A tryptophan on a β-strand of the MaoC/PaaZ C-terminal domain-containing protein from Marinobacter lay at the centre of the site addressed by a 90-residue minibinder. All structures and binding outcomes described here were computational predictions, and none was measured.

Target sequence: MSTKRLFWEDFAVGSGWTHGSYLITQEEIIQFARKYDPLELHTSPERARHTPLGVFCASGVHTFGIAQRLLCEAVLLQTNVVAGGGVDDFRMRLPVVPGDHLHLKATVSTAWPHRTRLGDGWVEFHVELSRANEEIVLDYQLTVLLQRTKSKSM

Starting binder sequence: MKKLHVILRVLNGDEDVQYDVVKGLKRAIRRIAKVLVQGDEETDLITFHVETASVDELLEVVKDFVRNLDKSIRVAIRVEDEDGNVLLRL

Predicted structure:
Amino acid sequence: MSTKRLFWEDFAVGSGWTHGSYLITQEEIIQFARKYDPLELHTSPERARHTPLGVFCASGVHTFGIAQRLLCEAVLLQTNVVAGGGVDDFRMRLPVVPGDHLHLKATVSTAWPHRTRLGDGWVEFHVELSRANEEIVLDYQLTVLLQRTKSKSM
Amino acid sequence: MKKLHVILRVLNGDEDVQYDVVKGLKRAIRRIAKVLVQGDEETDLITFHVETASVDELLEVVKDFVRNLDKSIRVAIRVEDEDGNVLLRL
């Protein structure tokens, strides 16, 4: 466990983190989908085989939430997040099914100071979520606003 | 592969303008090249570290990006090779 708080200046472009695993279960897939994405392929193992995709799987919104949890555990909980900026190039590539072990890889692709909030800076992560055999199930670009060190705001 | 620096300064506008310009230029370059983007800690300069198979194609991407910007947005852009030679100035 890191004992050091991280600031915008600590996010060198090209640096990265890996973290995992997260075991996804049938019960959590159904509970999430009933609340937030109640399509049959996400709520009913028996009916999913009769949908066009033909497989019971997690909602894409759910898998994004898992990736965010893993990113928080890997690095963001060590930072002072000011705000979210955006999500770009979001691609669902493969279905996520009960029993999958999910792993995160995140790399800093962009970093720049906020134009008017002189104590803050933007960091963009290229995020990949994978399952067995390093198959990428989801990838996207996540931009967040982080505090800079107070000694560098002069 | 050739390594280049695309050096951007957004001369006017608010944070939304700068955010959109930085992200837009990165997206344009990323279609044809590897790119990592680093803003300077102390100045408003933002450097795109680019690895491209085609310098000419990269220069056209940058020119097209500026041509298609909203006319109210003013930017300064130069493209340099690893030795600091200026290949394009807009």

In the starting model, the binder's first helix crossed this tryptophan, target W112, with Y19, V22 and K23, while I46 reached it from the third strand. The basic side chains of that helix faced an acidic patch formed by target D88, D89 and E124. The binder's second strand paired with the target backbone at S109 and A111, and the segment preceding the helix met target R115. Each round tested one substitution against the parent, meaning the best design up to that point.

In round 1, swapping in V37M was predicted to leave a far weaker binder, and the parent was retained. Binder V37, on the second strand, had formed backbone hydrogen bonds with target S109 and A111 while its side chain rested on T110. The methionine variant could not be placed on the target with confidence. A short, β-branched residue probably suited this strand pairing better than a long, flexible one.

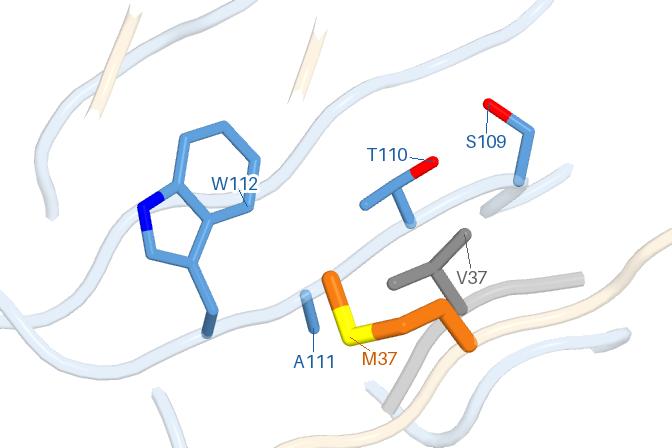
Binder V37M near target S109, T110 and A111, with the old side chain in gray, the new one in orange and target residues in blue. Only one of the repeated predictions is pictured each time, with dashes for its possible hydrogen bonds; the text goes by what most predictions agree on, which may be fewer bonds.

As a result of R30S in round 2, predicted affinity was essentially neither gained nor lost, and the substitution was not kept. Binder R30, on the first helix, had formed a salt bridge with target D89, whereas serine made no persistent contact. That ion pair therefore seemed to contribute little in this parent.

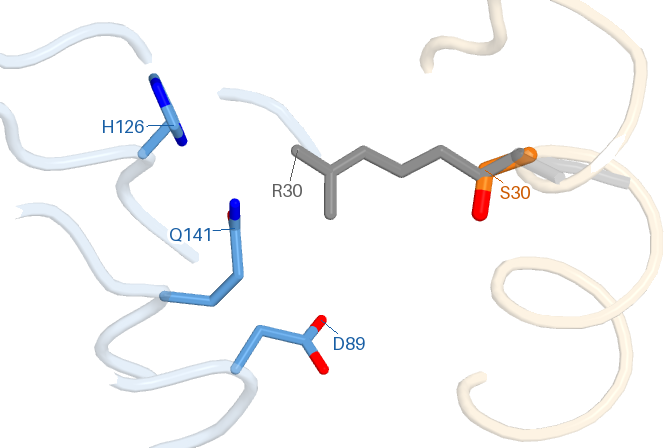
Binder R30S with target D89, H126 and Q141.

The Y19H variant of round 3 was modelled to bind less tightly than the parent and was set aside. Histidine preserved this helix position's hydrogen bond to the target G85 backbone and its packing against W112 and W122, and it also leaned on G85. However, it no longer reached target T143, and binder K23 lost its salt bridge to target E124. The smaller ring may have covered this surface less completely.

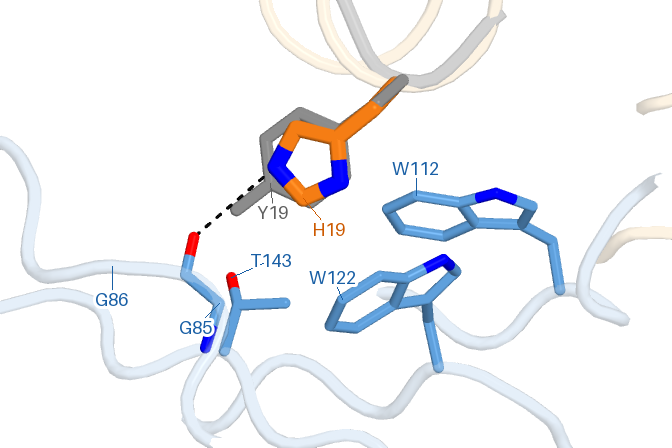
Binder Y19H among target G85, W112, W122 and T143.

Taken on its own, E41Q in round 4 appeared to disfavor predicted binding, so glutamate stayed. Either residue in this binder loop lay against target W8 and hydrogen-bonded through its backbone to target R148. Elsewhere, binder E15 gained packing against target W122. The substitution removed a negative charge, but the contacts did not explain the decline.

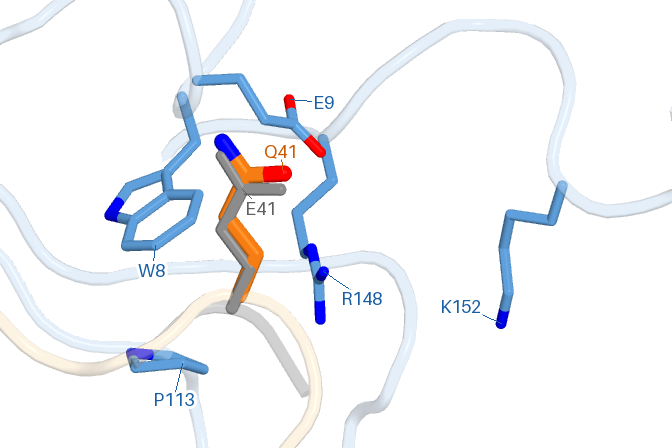
Binder E41Q beside target W8, E9 and R148.

Introducing E15D in round 5 was predicted to give a stronger binder, and this variant became the parent. Binder E15, near the start of the first helix, had packed against target H114 and R115 and hydrogen-bonded to W122 and the R115 backbone. Aspartate retained these interactions and added a hydrogen bond to target H114. Being shorter by a methylene group, it plausibly held the same charge in a better position among these donors, with less flexibility to lose.

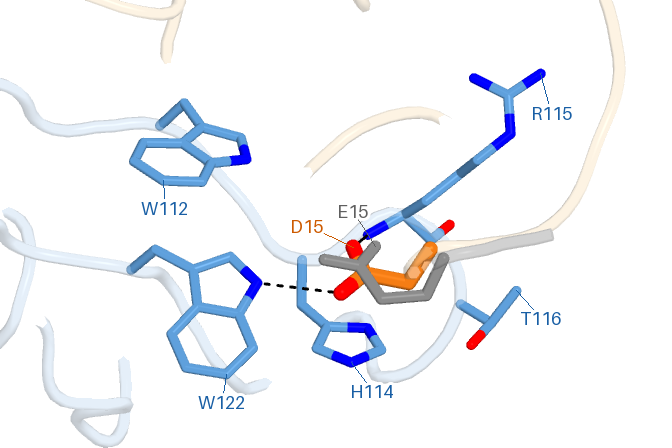
Binder E15D with target H114, R115 and W122.

With Y19Q in round 6, a large amount of computed affinity was lost, and tyrosine was kept. The aromatic ring had spanned target W112, W122 and T143, whereas glutamine touched only W112. Binder V22 and K23 also came away from target W112, and K23 exchanged its salt bridge to target E124 for contacts with T143 and the G85 backbone. Together with the histidine result, this suggested that a large aromatic side chain helped to seat the helix.

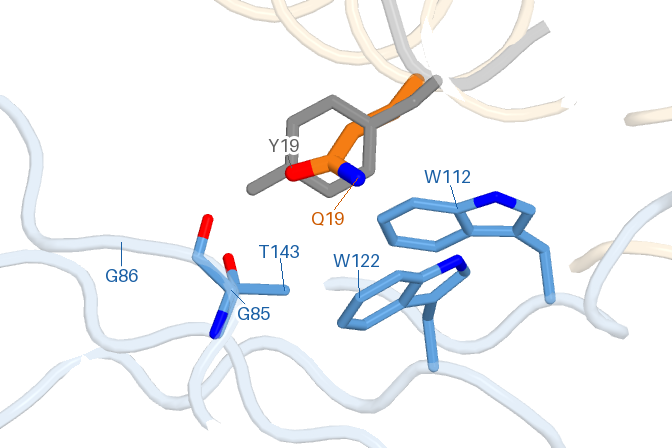
Binder Y19Q facing target W112, W122 and T143.

In round 7, the K23R variant was expected to bind far less tightly than the parent and was discarded. From the middle of the helix, binder K23 had bridged target D88 and E124, lain against W112 and hydrogen-bonded to T143. Arginine kept only the D88 and W112 contacts, although binder Y19 gained a hydrogen bond to the target G86 backbone. Positive charge alone was evidently insufficient, perhaps because the broad guanidinium group fitted poorly where the compact ammonium group had sat.

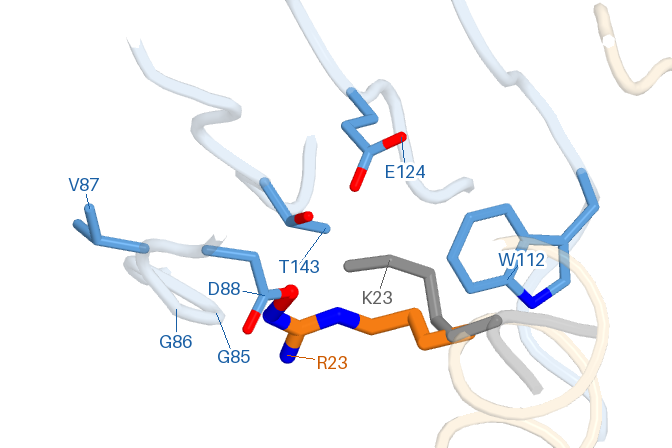
Binder K23R among target D88, W112, E124 and T143.

By itself, K26I in round 8 appeared strongly to disfavor modelled binding, and the parent stood. Binder K26, a turn further along the helix, had hydrogen-bonded to target S109 and T110 and paired with E124. Isoleucine only grazed target T110 and W112. Binder R30 picked up target E124, while binder D15 shifted toward target T116 and lost its hydrogen bonds to H114 and R115. The branched side chain may thus have disturbed the placement of the helix.

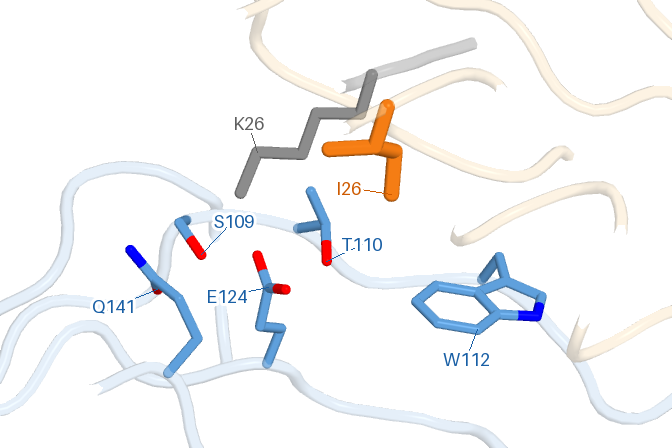
Binder K26I near target S109, T110, W112 and E124.

Swapping in G13W in round 9 left a binder predicted to be about as good as the parent, which was retained. Glycine in the loop before the helix had hydrogen-bonded through its backbone to target R115, whereas tryptophan packed against that residue. Binder D44 also gained a salt bridge to target R115. The new interactions may simply have offset the lost one.

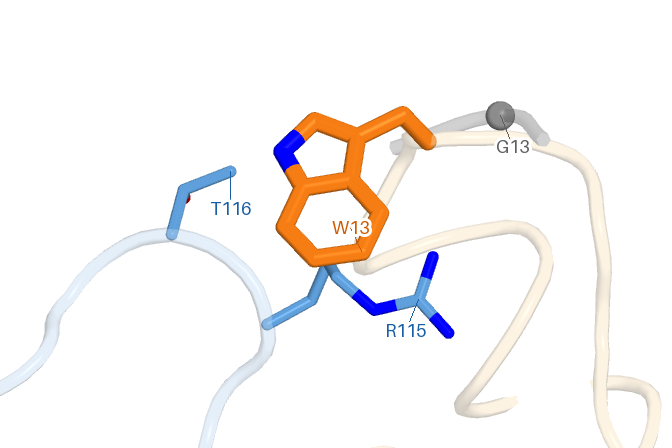
Binder G13W beside target R115 and T116.

As a result of L36K in round 10, predicted affinity fell, and leucine remained. On the binder's second strand, L36 had rested against target V13 and S109, but lysine maintained only the V13 contact. A branched hydrocarbon probably covered this small patch better than a flexible chain whose charged tip favors water.

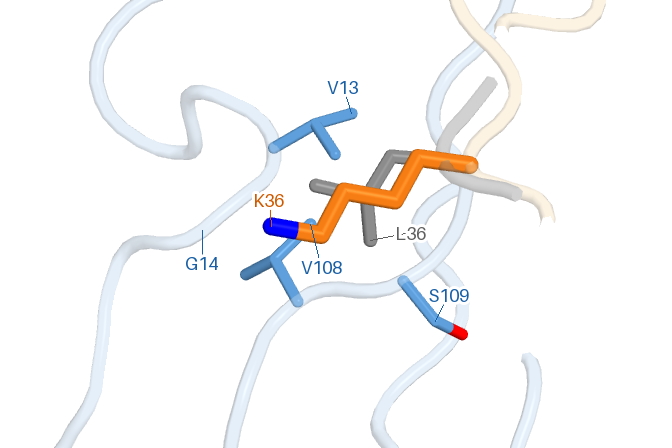
Binder L36K with target V13, G14 and S109.

The N12R variant in round 11 was computed to bind less tightly than the parent and was not carried forward. The backbone of binder loop residue N12 had hydrogen-bonded to target R115. Arginine made only glancing contact there, and binder Q18 also lost its hydrogen bond to target R115. Asparagine readily adopts turn conformations and may have supported the local shape of the loop.

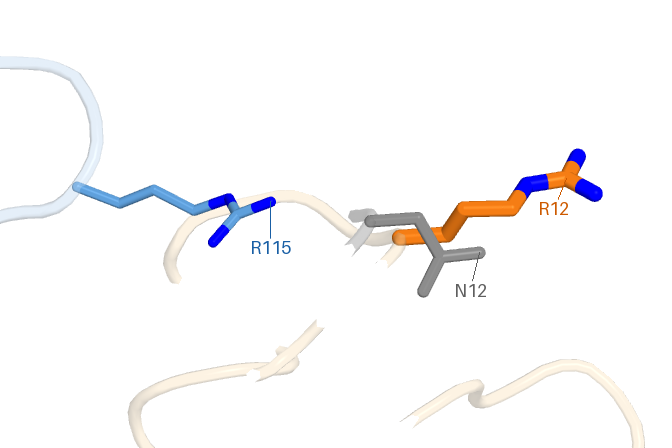
Binder N12R next to target R115.

Taken alone, K26H in round 12 appeared roughly neutral for predicted binding, leaving the parent unchanged. Histidine gave up lysine's hydrogen bonds to target S109 and T110 and replaced the E124 salt bridge with a hydrogen bond. Binder R30 meanwhile came to rest against target Q141. This tolerance suggested that the polar contacts of binder K26 brought little net benefit.

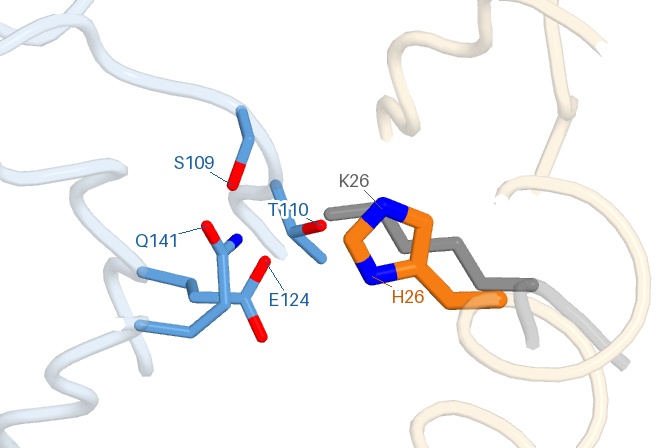
Binder K26H with target S109, T110, E124 and Q141.

In round 13, introducing K23E was predicted to produce a much weaker binder, and lysine was retained. The substitution placed a carboxylate close to target D88 and E124, turning salt bridges into probable repulsion. The disturbance seemed to spread, since binder G13 and D15 lost hydrogen bonds to target R115, and D15 also lost its hydrogen bond to target H114. A new salt bridge from binder R30 to target E124 did not compensate.

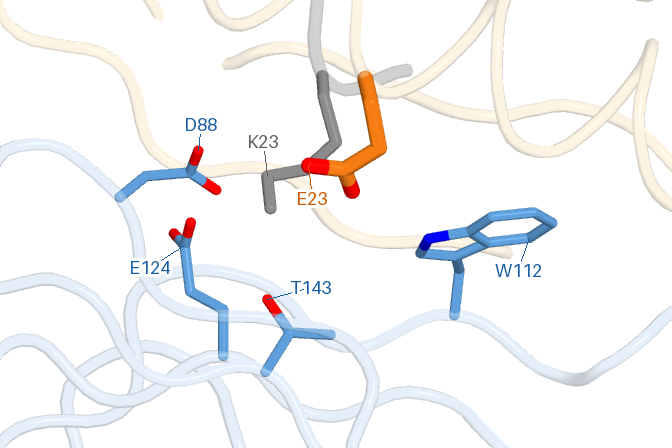
Binder K23E facing target D88, W112 and E124.

Through V22I in round 14, computed affinity was gained, and the design carrying both E15D and V22I became the parent. Valine and isoleucine each packed from the helix onto target W112. Elsewhere, binder K23 gained packing against target T143, and binder Q18 lost its hydrogen bond to target R115. The additional carbon likely fitted the indole surface more fully, although the residue acquired no new partner.

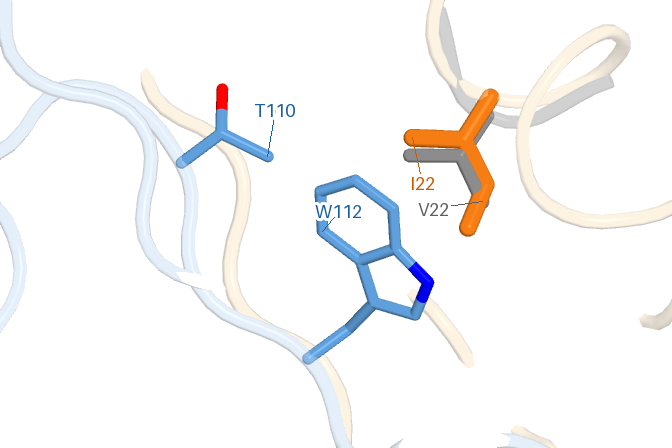
Binder V22I beside target T110 and W112.

The K23L variant of round 15 was modelled to bind about as tightly as this parent and was not adopted. Leucine surrendered the salt bridges to target D88 and E124 and the contacts with T143, but lay against T110 and W112. Binder Y19 took up a hydrogen bond to target T143. At least alongside binder I22, nonpolar packing could apparently replace lysine's ion pairs, without the repulsion expected of glutamate or the bulky charged group of arginine.

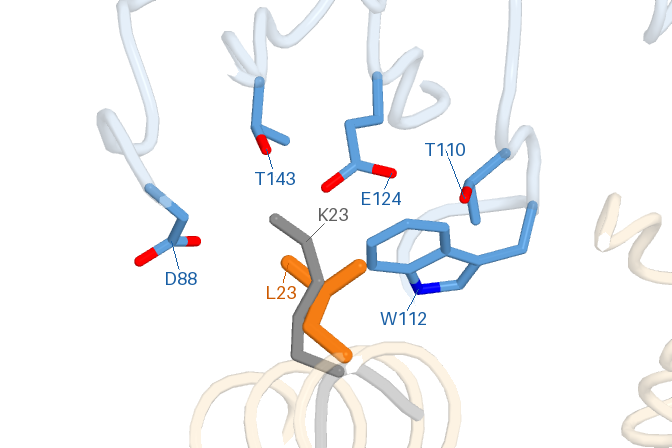
Binder K23L among target D88, T110, W112 and E124.

On its own, D15L in round 16 appeared to disfavor predicted binding by a wide margin, so aspartate was kept. Leucine still touched target H114, but lost the packing against R115 and the hydrogen bonds to H114, W122 and the R115 backbone. New contacts elsewhere, including a salt bridge from binder R27 to target D89, did not make up the difference. This site seemed to require hydrogen-bond acceptors, which a hydrocarbon of similar size could not supply.

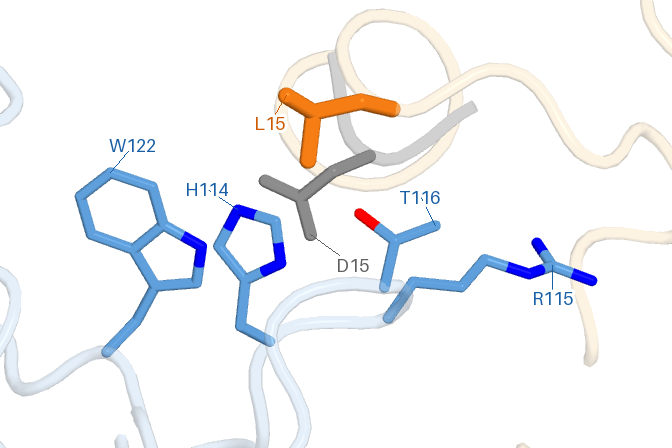
Binder D15L near target H114, R115 and W122.

Swapping in N12I in round 17 was expected to leave a weaker binder, and the parent was retained. In this parent, binder N12 only brushed target R115, as did isoleucine, while binder Q18 regained its hydrogen bond to target R115 in the variant. The contacts did not account for the loss. As with arginine, an effect on loop conformation was a possible cause.

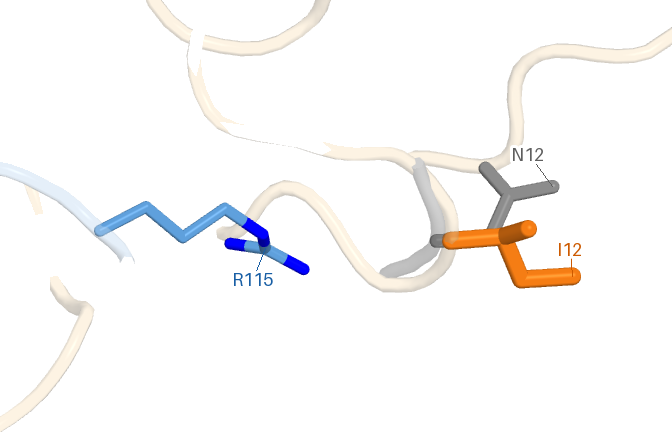
Binder N12I alongside target R115.

As a result of K26A in round 18, predicted affinity rose, and the substitution was kept. Alanine made no lasting target contact, giving up lysine's interactions with target S109, T110 and E124. However, binder K23 moved its packing from target T143 to E124, and binder R27 and R30 formed salt bridges with target D89 and E124, respectively. A small, helix-favoring residue may have let these neighbours settle onto the acidic patch. The R30 bridge alone was an unlikely explanation, because it had also appeared with K26I, where the hydrogen bonds of binder D15 were disrupted.

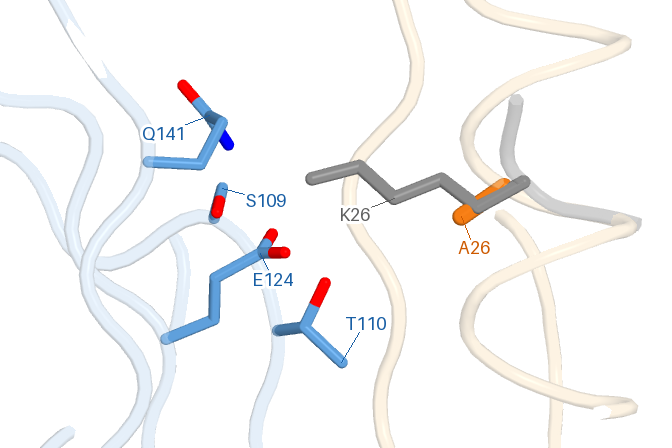
Binder K26A with target S109, T110 and E124.

The best design overall carried E15D, V22I and K26A. It was predicted to bind far better than the starting design, and its interface was modelled with confidence.

Final binder sequence: MKKLHVILRVLNGDDDVQYDVIKGLARAIRRIAKVLVQGDEETDLITFHVETASVDELLEVVKDFVRNLDKSIRVAIRVEDEDGNVLLRL

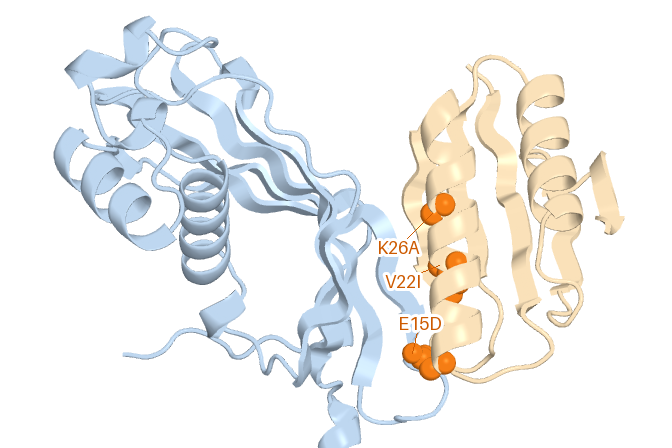
The whole final complex, with the target in pale blue, the binder in pale orange and side chains that differ from the start as orange spheres.

Overall, the predictions favored a binder that covered target W112 with a helix and paired a strand with target S109 and A111. On the helix, they favored a short carboxylate at position 15 for target H114, R115 and W122, tyrosine at 19 across target W112, W122 and T143, and isoleucine at 22 against target W112. Binder position 23 accepted either lysine, which bridged target D88 and E124, or nonpolar leucine. Binder position 26 fared best as alanine, with the nearby arginines serving the acidic patch. Outside the helix, binder V37, L36, N12 and E41 were each preferred to the alternatives tested, although the reasons for the latter two remained uncertain.

The changes most strongly disfavored in the binder were a hydrophobic leucine at 15, loss of the aromatic ring at 19, glutamate or arginine at 23, β-branched isoleucine at 26 and the longer methionine at 37. Across the site, the predictions favored side chains whose size and shape suited their neighbours, and neither conserving a charge nor adding a salt bridge was enough to ensure a good outcome.